# Reading a binder around a tyrosine ringed by lysines

A tyrosine sits in the middle of this site, with its aromatic ring among lysines, a glutamine and a few greasy side chains. A binder here has to satisfy an aromatic surface and a crowd of positive charge at once. The target is an AraC family transcriptional regulator from Thermotoga, a member of a family known for binding DNA. Everything said here about structure or binding is computed, not measured in a laboratory.

Target sequence: MRGFCANEAVVVTALNYLKEHFSEPVNMKKLAEMVGMSVSSFYQNFKTLTGMTPLQYQKKLRLCEARKLLMTESDATTAAYQVGYESLSQFSREYKRFFGVSPSQDVKKLREEPYTRILY

Starting binder, a 91-residue minibinder: GRRARRVERRLRRYAAELRALAAELIAEGDEESLEDGRALLMWVGIIEDRAQDYAADDAEEDQDYDEADLLFEASRELIRKARRKLRRRRR

A model of the two together, with the target as the first chain:
């Protein structure tokens, strides 16, 4: 695409909505309706533009924010619940799947190599 | 668990049916049918990725069953539309 088209503007609207509401439950059917698309079209266009589905993007936002909380002050339970997880075990598994290390290992690694925090 | 495995199986069945319909649309050869076929294959990729998640984390993913119902509904709609289009072209 040489510039924005209608589908790109729609996906950007959904992106901004997710950025504002990622820690809350998000009804993906309602979000698709809000931007005027069927669920399948919404998922497909979102993935085409961003490389991931809307659900994957929400998980990315939650996990990235949780990592920031872990680096500054919060324990894993507090970080998980603050970003919208209802289970510490689910948080830990998804965190490890996304970042490659458990939350506790990540905190330990970053405290041992503080220059890594500047790069991320 | 049993519920997550049932979701996985259903998503994989939809994926197989959609893949077959995509192949038929691509075989029609016209630009619209090619685009429709490619769209179905993209949806297949989406639901197959989710099916694998249900297979891996079935006990921990109970709240994801609302998304499963949404994916089922969207898959059924795409199947109906693809079959209708193919029937019209073959008259």
């Amino acid at each position: 695409m040489r510039g924005f088209c209608a589908n790109e503007a729609v996906v950007v609207t959904a992106l901004n909505y997710l950025k504002e509401h990622f820690s809350e439950p998000v009804n993906m059917k309602k979000l698709a309706e809000m931007v005027g698309m069927s669920v399948s079209s919404f998922y497909q266009n979102f993935k085409t533009l961003t490389g991931m589905t809307p659900l994957q993007y929400q998980k990315k936002l939650r996990l990235c924010e949780a990592r920031k909380l872990l680096m500054t002050e919060s324990d894993a339970t507090t970080a998980a619940y603050q970003v919208g997880y209802e289970s510490l075990s689910q948080f830990s598994r998804e965190y490890k799947r996304f970042f490659g290390v458990s939350p506790s290992q990540d905190v330990k690694k970053l405290r041992e190599e503080p220059y890594t925090r500047i790069l991320y | 668990g049993r519920r997550a495995r049932r979701v996985e199986r259903r998503l994989r069945r939809y994926a197989a049916e959609l893949r077959a319909l995509a192949a038929e649309l691509i075989a029609e050869g016209d630009e619209e049918s090619l685009e429709d076929g490619r769209a179905l294959l993209m949806w297949v990729g989406i639901i197959e990725d989710r099916a694998q998640d249900y297979a891996a984390d079935d006990a921990e993913e109970d709240q994801d069953y609302d998304e499963a119902d949404l994916l089922f509904e969207a898959s059924r709609e795409l199947i109906r539309k693809a079959r209708r289009k193919l029937r019209r072209r073959r008259r």

The tyrosine is the target's Y43. Near it lie the target's S40, Q44 and K47, with M28, K29 and V39 to one side and K59, Q90, R93, E94 and R97 to another. The binder meets them mainly with its helix 2 and helix 3. In the starting model, the binder's W43 and I46 lie against the target's Y43, E67 hydrogen-bonds to it, and L70 covers the M28 side. This starting binder is the first reference; a variant replaces it only when it is predicted to bind better.

## The greasy corner at M28, K29 and V39

What might happen if the binder gives up some bulk and some charge together? One variant carries D49T, D53T and L70A. In the reference, helix 2's D49 forms a salt bridge with the target's K47, D53 only grazes R97, and helix 3's L70 packs against M28, K29 and V39. The modelled interface deteriorates, so the reference stays. T49 and T53 make no steady contact with the target, and A70 keeps only a light touch on K29 and V39. Lost charge and lost greasy surface could both contribute, but the variant cannot apportion the blame.

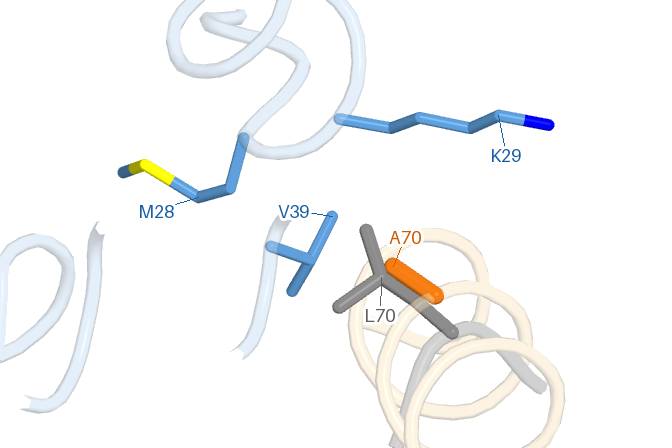
Close-up of L70A, with the old side chain in gray, the new one in orange and the target's M28, K29 and V39 in blue. Here and below, any dashes link polar atoms that lie close in one sampled model; the text follows the consensus of the predictions, so the two can differ.

Position 70 can be asked about alone. Does a long, charged side chain do the job of the leucine that lies on M28, K29 and V39? With L70R as the only change, predicted affinity is much lower, and L70 is retained. The model no longer settles on a reliable placement for the binder, so new contacts cannot be read. A likely reason is that arginine brings positive charge to a greasy patch that already has K29 beside it.

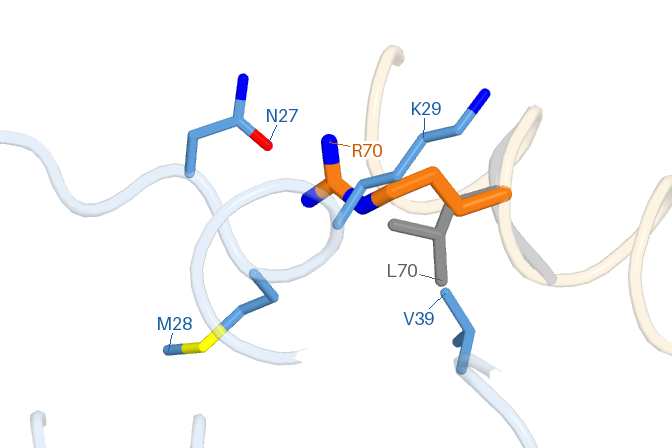
Close-up of L70R, laid onto the earlier design's pose, with the target's N27, M28, K29 and V39.

## Helix 3 beside Y43 and K29

The binder's E67 hydrogen-bonds to the target's Y43 and rests against L55. Tyrosine is also polar at its tip, and it offers an aromatic ring; could E67Y serve as well? The modelled interaction gets much weaker, and the reference is unchanged. Again the prediction gives no dependable pose. The larger ring may simply be too big for a place that holds a glutamate, though the loss of negative charge could matter too.

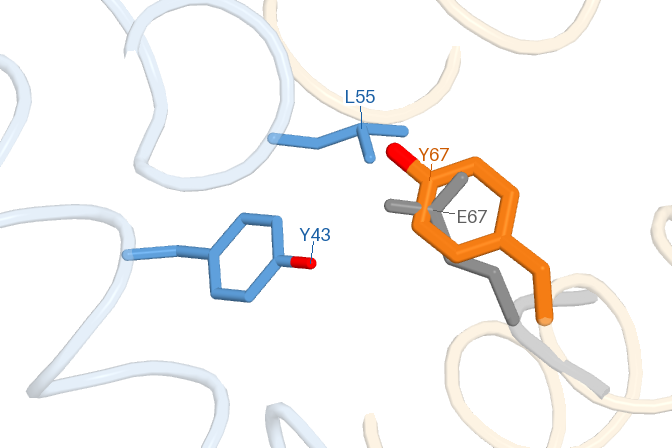
Close-up of E67Y, laid onto the earlier design's pose, with the target's Y43 and L55.

A gentler question concerns E73, also on helix 3, which forms a salt bridge with the target's K29. What does E73D do, keeping the charge but shortening the side chain? The predicted binding is about the same, so the change is not carried forward. D73 has no steady target contact, probably because it is shorter, and E67's hydrogen bond to Y43 disappears as well. Neither contact, then, seems to be decisive in the model.

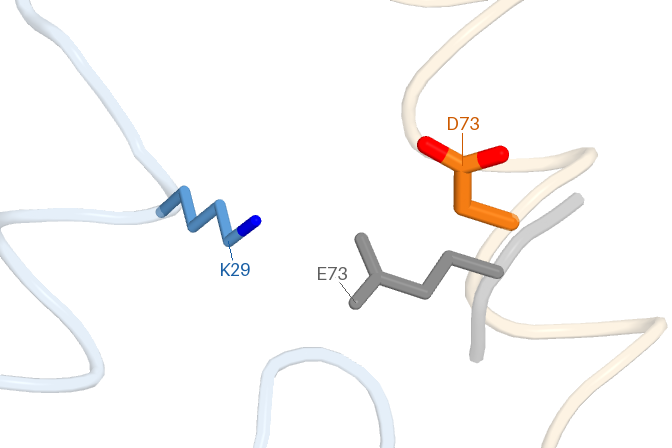
Close-up of E73D, with the target's K29.

Next, consider three changes across the two helices: I46V, E67R and L70V. I46 packs on the target's Y43, Q44, K47 and T53; E67 and L70 have the contacts already described. Two of the changes merely trim a greasy side chain, while the third reverses a charge. Is that mixture tolerable? This variant is predicted to bind much worse, and none of its changes is kept. With no trustworthy pose, the contacts cannot divide the blame. Placing a positive charge at position 67, on a surface already rich in lysine and arginine, is one plausible contributor.

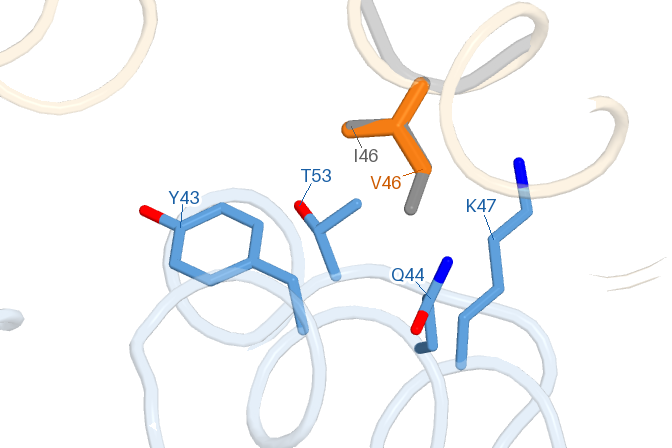
Close-up of I46V, laid onto the earlier design's pose, with the target's Y43, Q44, K47 and T53.

What of a position that touches nothing? Q63, near the start of helix 3, has no steady target contact in the reference. Does Q63F find one? The modelled interface is essentially unchanged, and Q63 remains. F63 also stays out of contact. Elsewhere, the binder's D62 gains a salt bridge with R93 while E67 loses its hydrogen bond to Y43, a trade that may roughly balance.

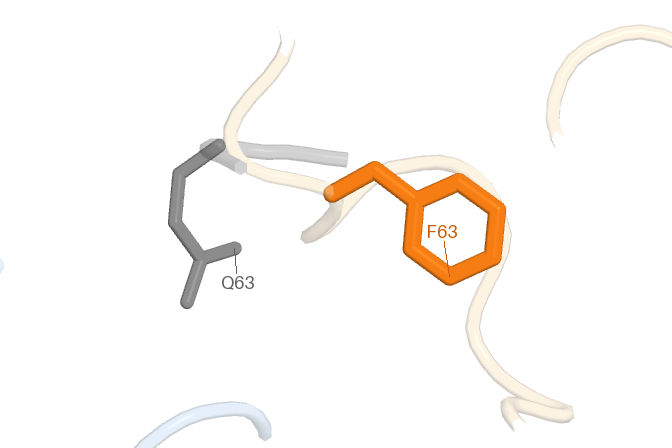
Close-up of Q63F, with the old binder laid onto the new pose and no target residue near enough to be drawn.

## The loop facing Q90, R93 and R97

The loop between helices 2 and 3 contains E61, which lightly touches the target's Q90. Suppose E61S replaces that charged side chain with a small polar one: would so slight a contact matter? The modelled interface improves greatly, and this variant becomes the new reference, with S61 carried forward. S61 itself still does no more than graze Q90. The gains lie nearby: the backbone of D57 hydrogen-bonds to R93, D58 packs on R97, and Q63 packs on L55. Perhaps the smaller residue lets the loop settle closer, but the direct contacts at position 61 do not explain the size of the effect.

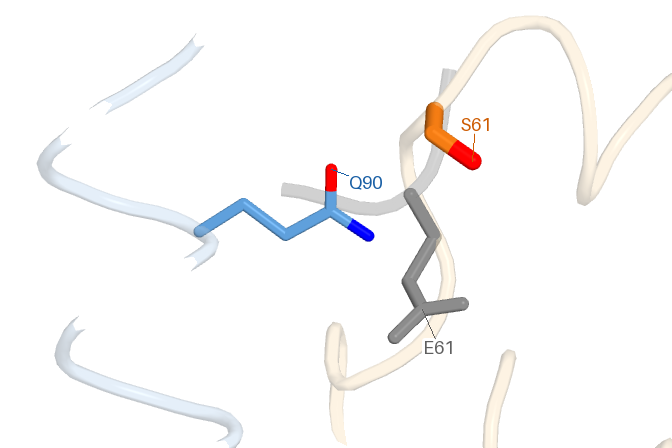
Close-up of E61S, with the old binder laid onto the new pose and the target's Q90.

Just beyond, at the beginning of helix 3, D64 forms a salt bridge with the target's K59 and a hydrogen bond to Q90, but it also sits near the like charge of E94. Might D64R relieve that last tension and pair with E94 instead? The variant is predicted to bind much worse, so D64 stays. R64 finds no steady partner, and the contacts of D57 with R93 and D58 with R97 vanish too. The simplest inference is that an arginine is repelled by K59, where an aspartate is attracted.

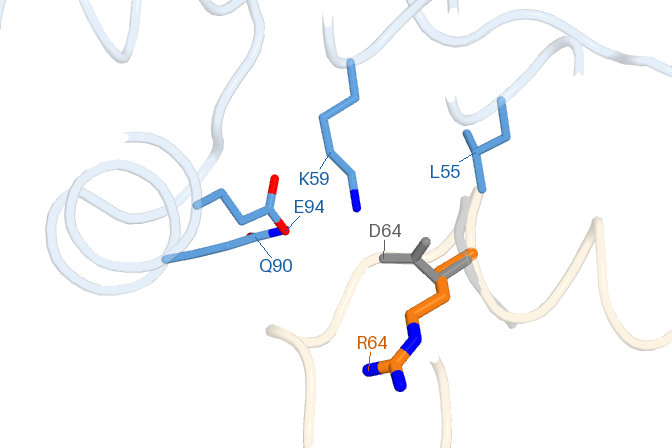
Close-up of D64R, with the target's L55, K59, Q90 and E94.

## The aromatic and greasy faces together

Return to the binder's W43, which packs on the target's S40 and Y43. Can it be exchanged for a smaller aromatic while the neighboring greasy surface is altered too? This variant combines W43Y, L70K and A74V; L70 still covers M28, K29 and V39, and A74 packs on V39. Predicted affinity falls sharply, and the reference keeps all three original residues. No reliable pose emerges, so the separate effects remain hidden. A lysine at position 70 would, like the arginine tried there alone, put positive charge beside K29, which may be a large part of the problem.

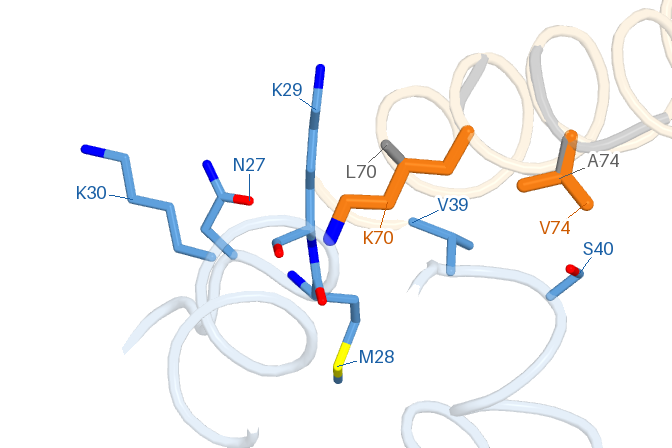
Close-up of L70K and A74V, laid onto the earlier design's pose, with the target's N27, M28, K29, K30, V39 and S40.

## Charge and aromatic surface near K47, R62 and R97

Now take three changes at separate places: G45D on helix 2, D58F in the loop and Q63E on helix 3. G45 makes no steady target contact. D58 both packs on R97 and forms a salt bridge with it, while Q63 packs on L55 and hydrogen-bonds to Q58 and to the backbone of V26. Is it worth giving up those contacts? The modelled interface improves, and all three changes join S61 in the new reference. D45 forms a salt bridge with K47, E63 forms one with R62, and F58 still packs on R97, though without the charge pairing. D57's bond to R93 and A74's packing on V39 are lost. The two new acid–base pairs suit this positive surface, but the credit belongs to the set, not to any one change.

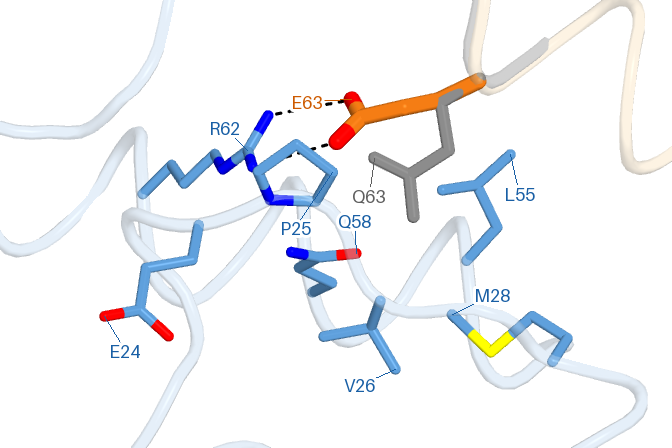
Close-up of Q63E, with the target's E24, P25, V26, M28, L55, Q58 and R62.

How much does the pairing between D45 and K47 matter? D45W tests it by swapping the charge for a broad aromatic side chain. Predicted affinity barely moves, and D45 stays in the reference. W45 packs on K47, so contact with the lysine continues in another form. Packing on the long lysine side chain may make up for the missing salt bridge.

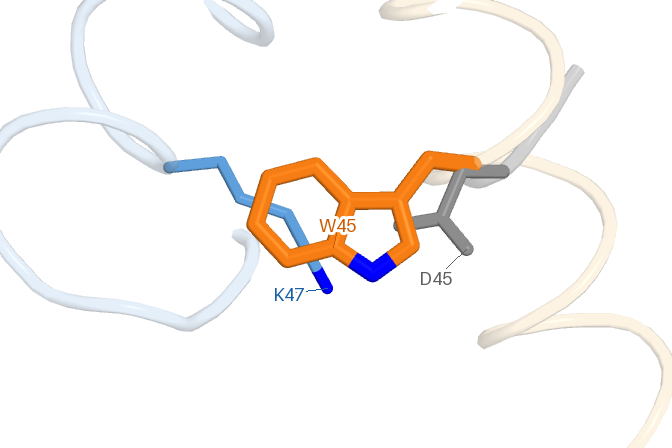
Close-up of D45W, with the target's K47.

What if the loop's aromatic gains a hydroxyl while helix 3 loses a charge and a little bulk? The variant carries F58Y, D64L and A74G. F58 packs on R97, D64 pairs with K59 near E94, and A74 just touches V39. The modelled interaction gets weaker, so none of these changes is kept. Y58 and L64 make only light contacts, the latter with L55 and K59, and G74 brushes S40. E67 gains a hydrogen bond to T53 and E77 one to S40, yet D53 loses its hydrogen bond to Q56, and E60 loses both its packing on Q90 and its salt bridge with R93. Losing the negative charge opposite K59 is a reasonable suspect, but it is not isolated here.

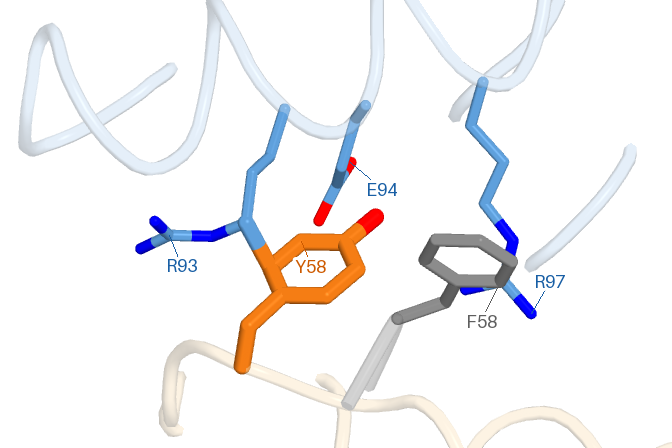
Close-up of F58Y, with the old binder laid onto the new pose and the target's R93, E94 and R97.

## Helix 2 over Y43, Q44 and K47

I46 now packs on the target's Y43, Q44 and K47. Does it have to be so greasy, or will I46T, smaller and more polar, suffice? The prediction stays much as it was, and I46 remains in place. T46 keeps its packing on Y43 but gives up Q44 and K47, while the binder's W43 picks up packing on Q44. That gain next door may offset the smaller side chain's losses.

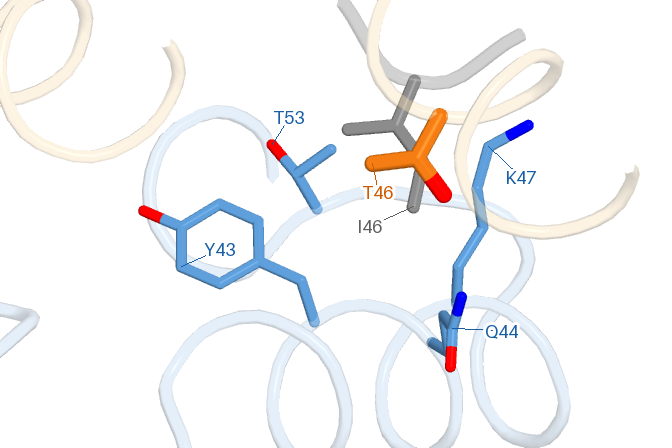
Close-up of I46T, with the target's Y43, Q44, K47 and T53.

Some contacts come from the backbone, which leads to another question: what follows from A39G, E60L and E73L together? A39 hydrogen-bonds to Q44 through its backbone, E60 packs on Q90 and pairs with R93, and E73 only skims K29. Predicted binding is again close to the reference, which is left as it is. G39 keeps its hydrogen bond, as a backbone contact can. L60 only touches Q90 lightly and L73 has no steady contact, but E67 gains a hydrogen bond to T53 and A74 packs on V39. These gains may compensate for the lost charge pairing.

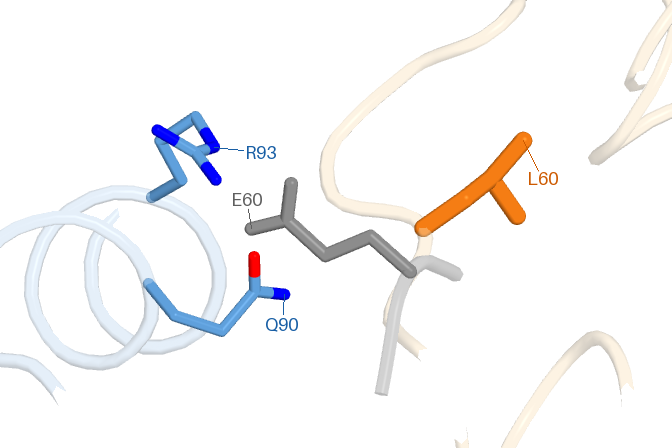
Close-up of E60L, with the target's Q90 and R93.

Could an acid at position 46 reach K47, and would that pay for removing two acids farther along the helix? Here the changes are I46D, D49Y and D53L. I46 has its packing on Y43, Q44 and K47; D49 hydrogen-bonds to Q56; D53 does the same and also pairs with R97. The variant is predicted to bind much worse, and the reference holds. D46 does form a salt bridge with K47, and W43 packs on Q44, E60 pairs with R97 and E73 packs on K29. Even so, Y49 and L53 have no steady target contact, M42 loses Q44, and R50 loses Q56. The new salt bridge apparently does not repay the combined losses in polar and greasy contact.

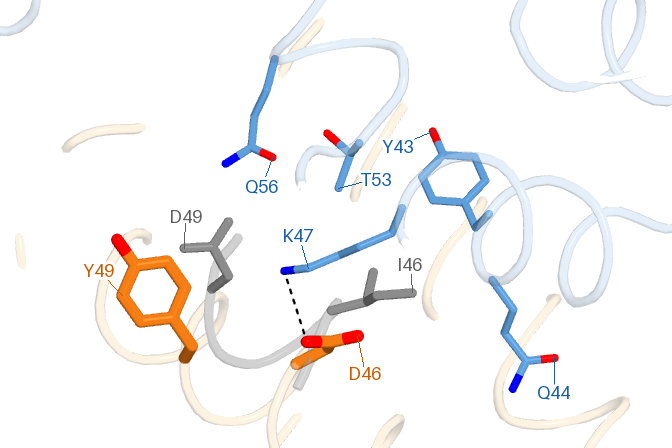
Close-up of I46D and D49Y, with the target's Y43, Q44, K47, T53 and Q56.

And if position 46 takes the opposite charge? This variant joins I46K with D53F and E63P. I46 and D53 have the contacts just described, and E63 pairs with R62. The modelled interface deteriorates badly, leaving the reference as it was. No confident placement survives to show new contacts. Each change makes the binder less negative or more positive, which fits poorly with the target's lysines and arginines, although the three effects cannot be separated.

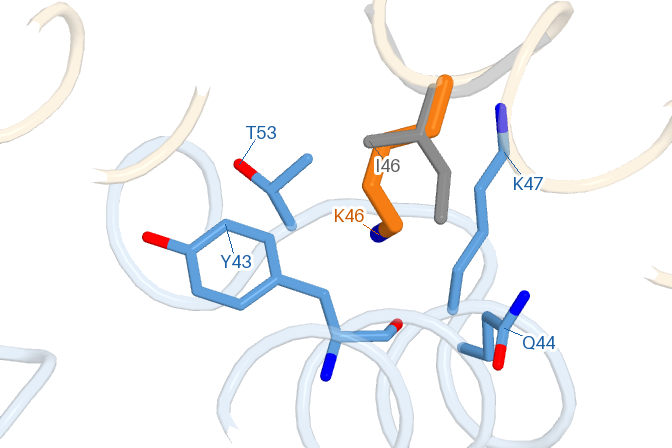
Close-up of I46K, laid onto the earlier design's pose, with the target's Y43, Q44, K47 and T53.

The overall best design is therefore the starting binder with G45D, D58F, E61S and Q63E. It is predicted to bind far better than the start.

Best design: GRRARRVERRLRRYAAELRALAAELIAEGDEESLEDGRALLMWVDIIEDRAQDYAADFAESDEDYDEADLLFEASRELIRKARRKLRRRRR

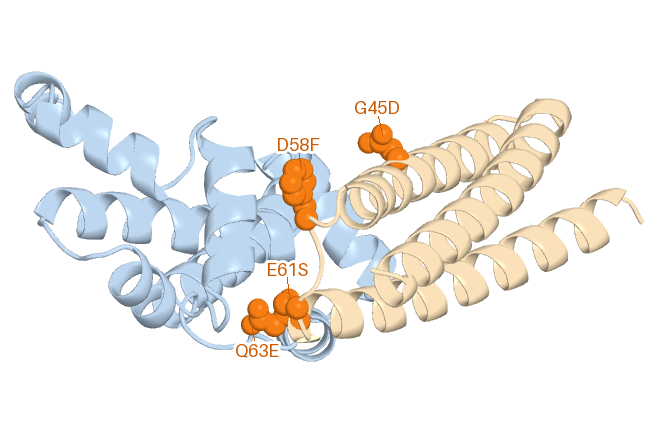
The whole final complex, with the target in pale blue, the binder in pale orange and the side chains that differ from the start shown as orange spheres.

## What this target wants from a binder

The predictions favor a greasy side chain at position 70 to cover the target's M28, K29 and V39. Leucine is the best residue tried: arginine alone is strongly unfavorable, while alanine, valine and lysine appear only in losing combinations. On helix 2, W43 and I46 cover the target's Y43. Threonine at 46 is tolerated, so isoleucine is not essential; the charged residues tried there, and tyrosine at 43, fail only in company.

The surrounding lysines and arginines call for well-placed acids. D64 opposite K59 has the clearest support, since arginine alone is very costly. E67 beside Y43 and L55 should also stay, as tyrosine alone is costly, even though its hydrogen bond to Y43 can vanish at little predicted cost. Keeping D49 and D53 is prudent, but their individual worth is untested. D45 can pair with K47, yet tryptophan does about as well, and E73 appears dispensable.

In the loop, a small serine at 61 is strongly favored over glutamate, for reasons the contacts leave open. F58 against R97 and E63 against R62 belong to a successful set, so their separate value is uncertain. Above all, avoid adding positive charge near K29 or K59, and do not count a single new salt bridge as payment for several lost contacts.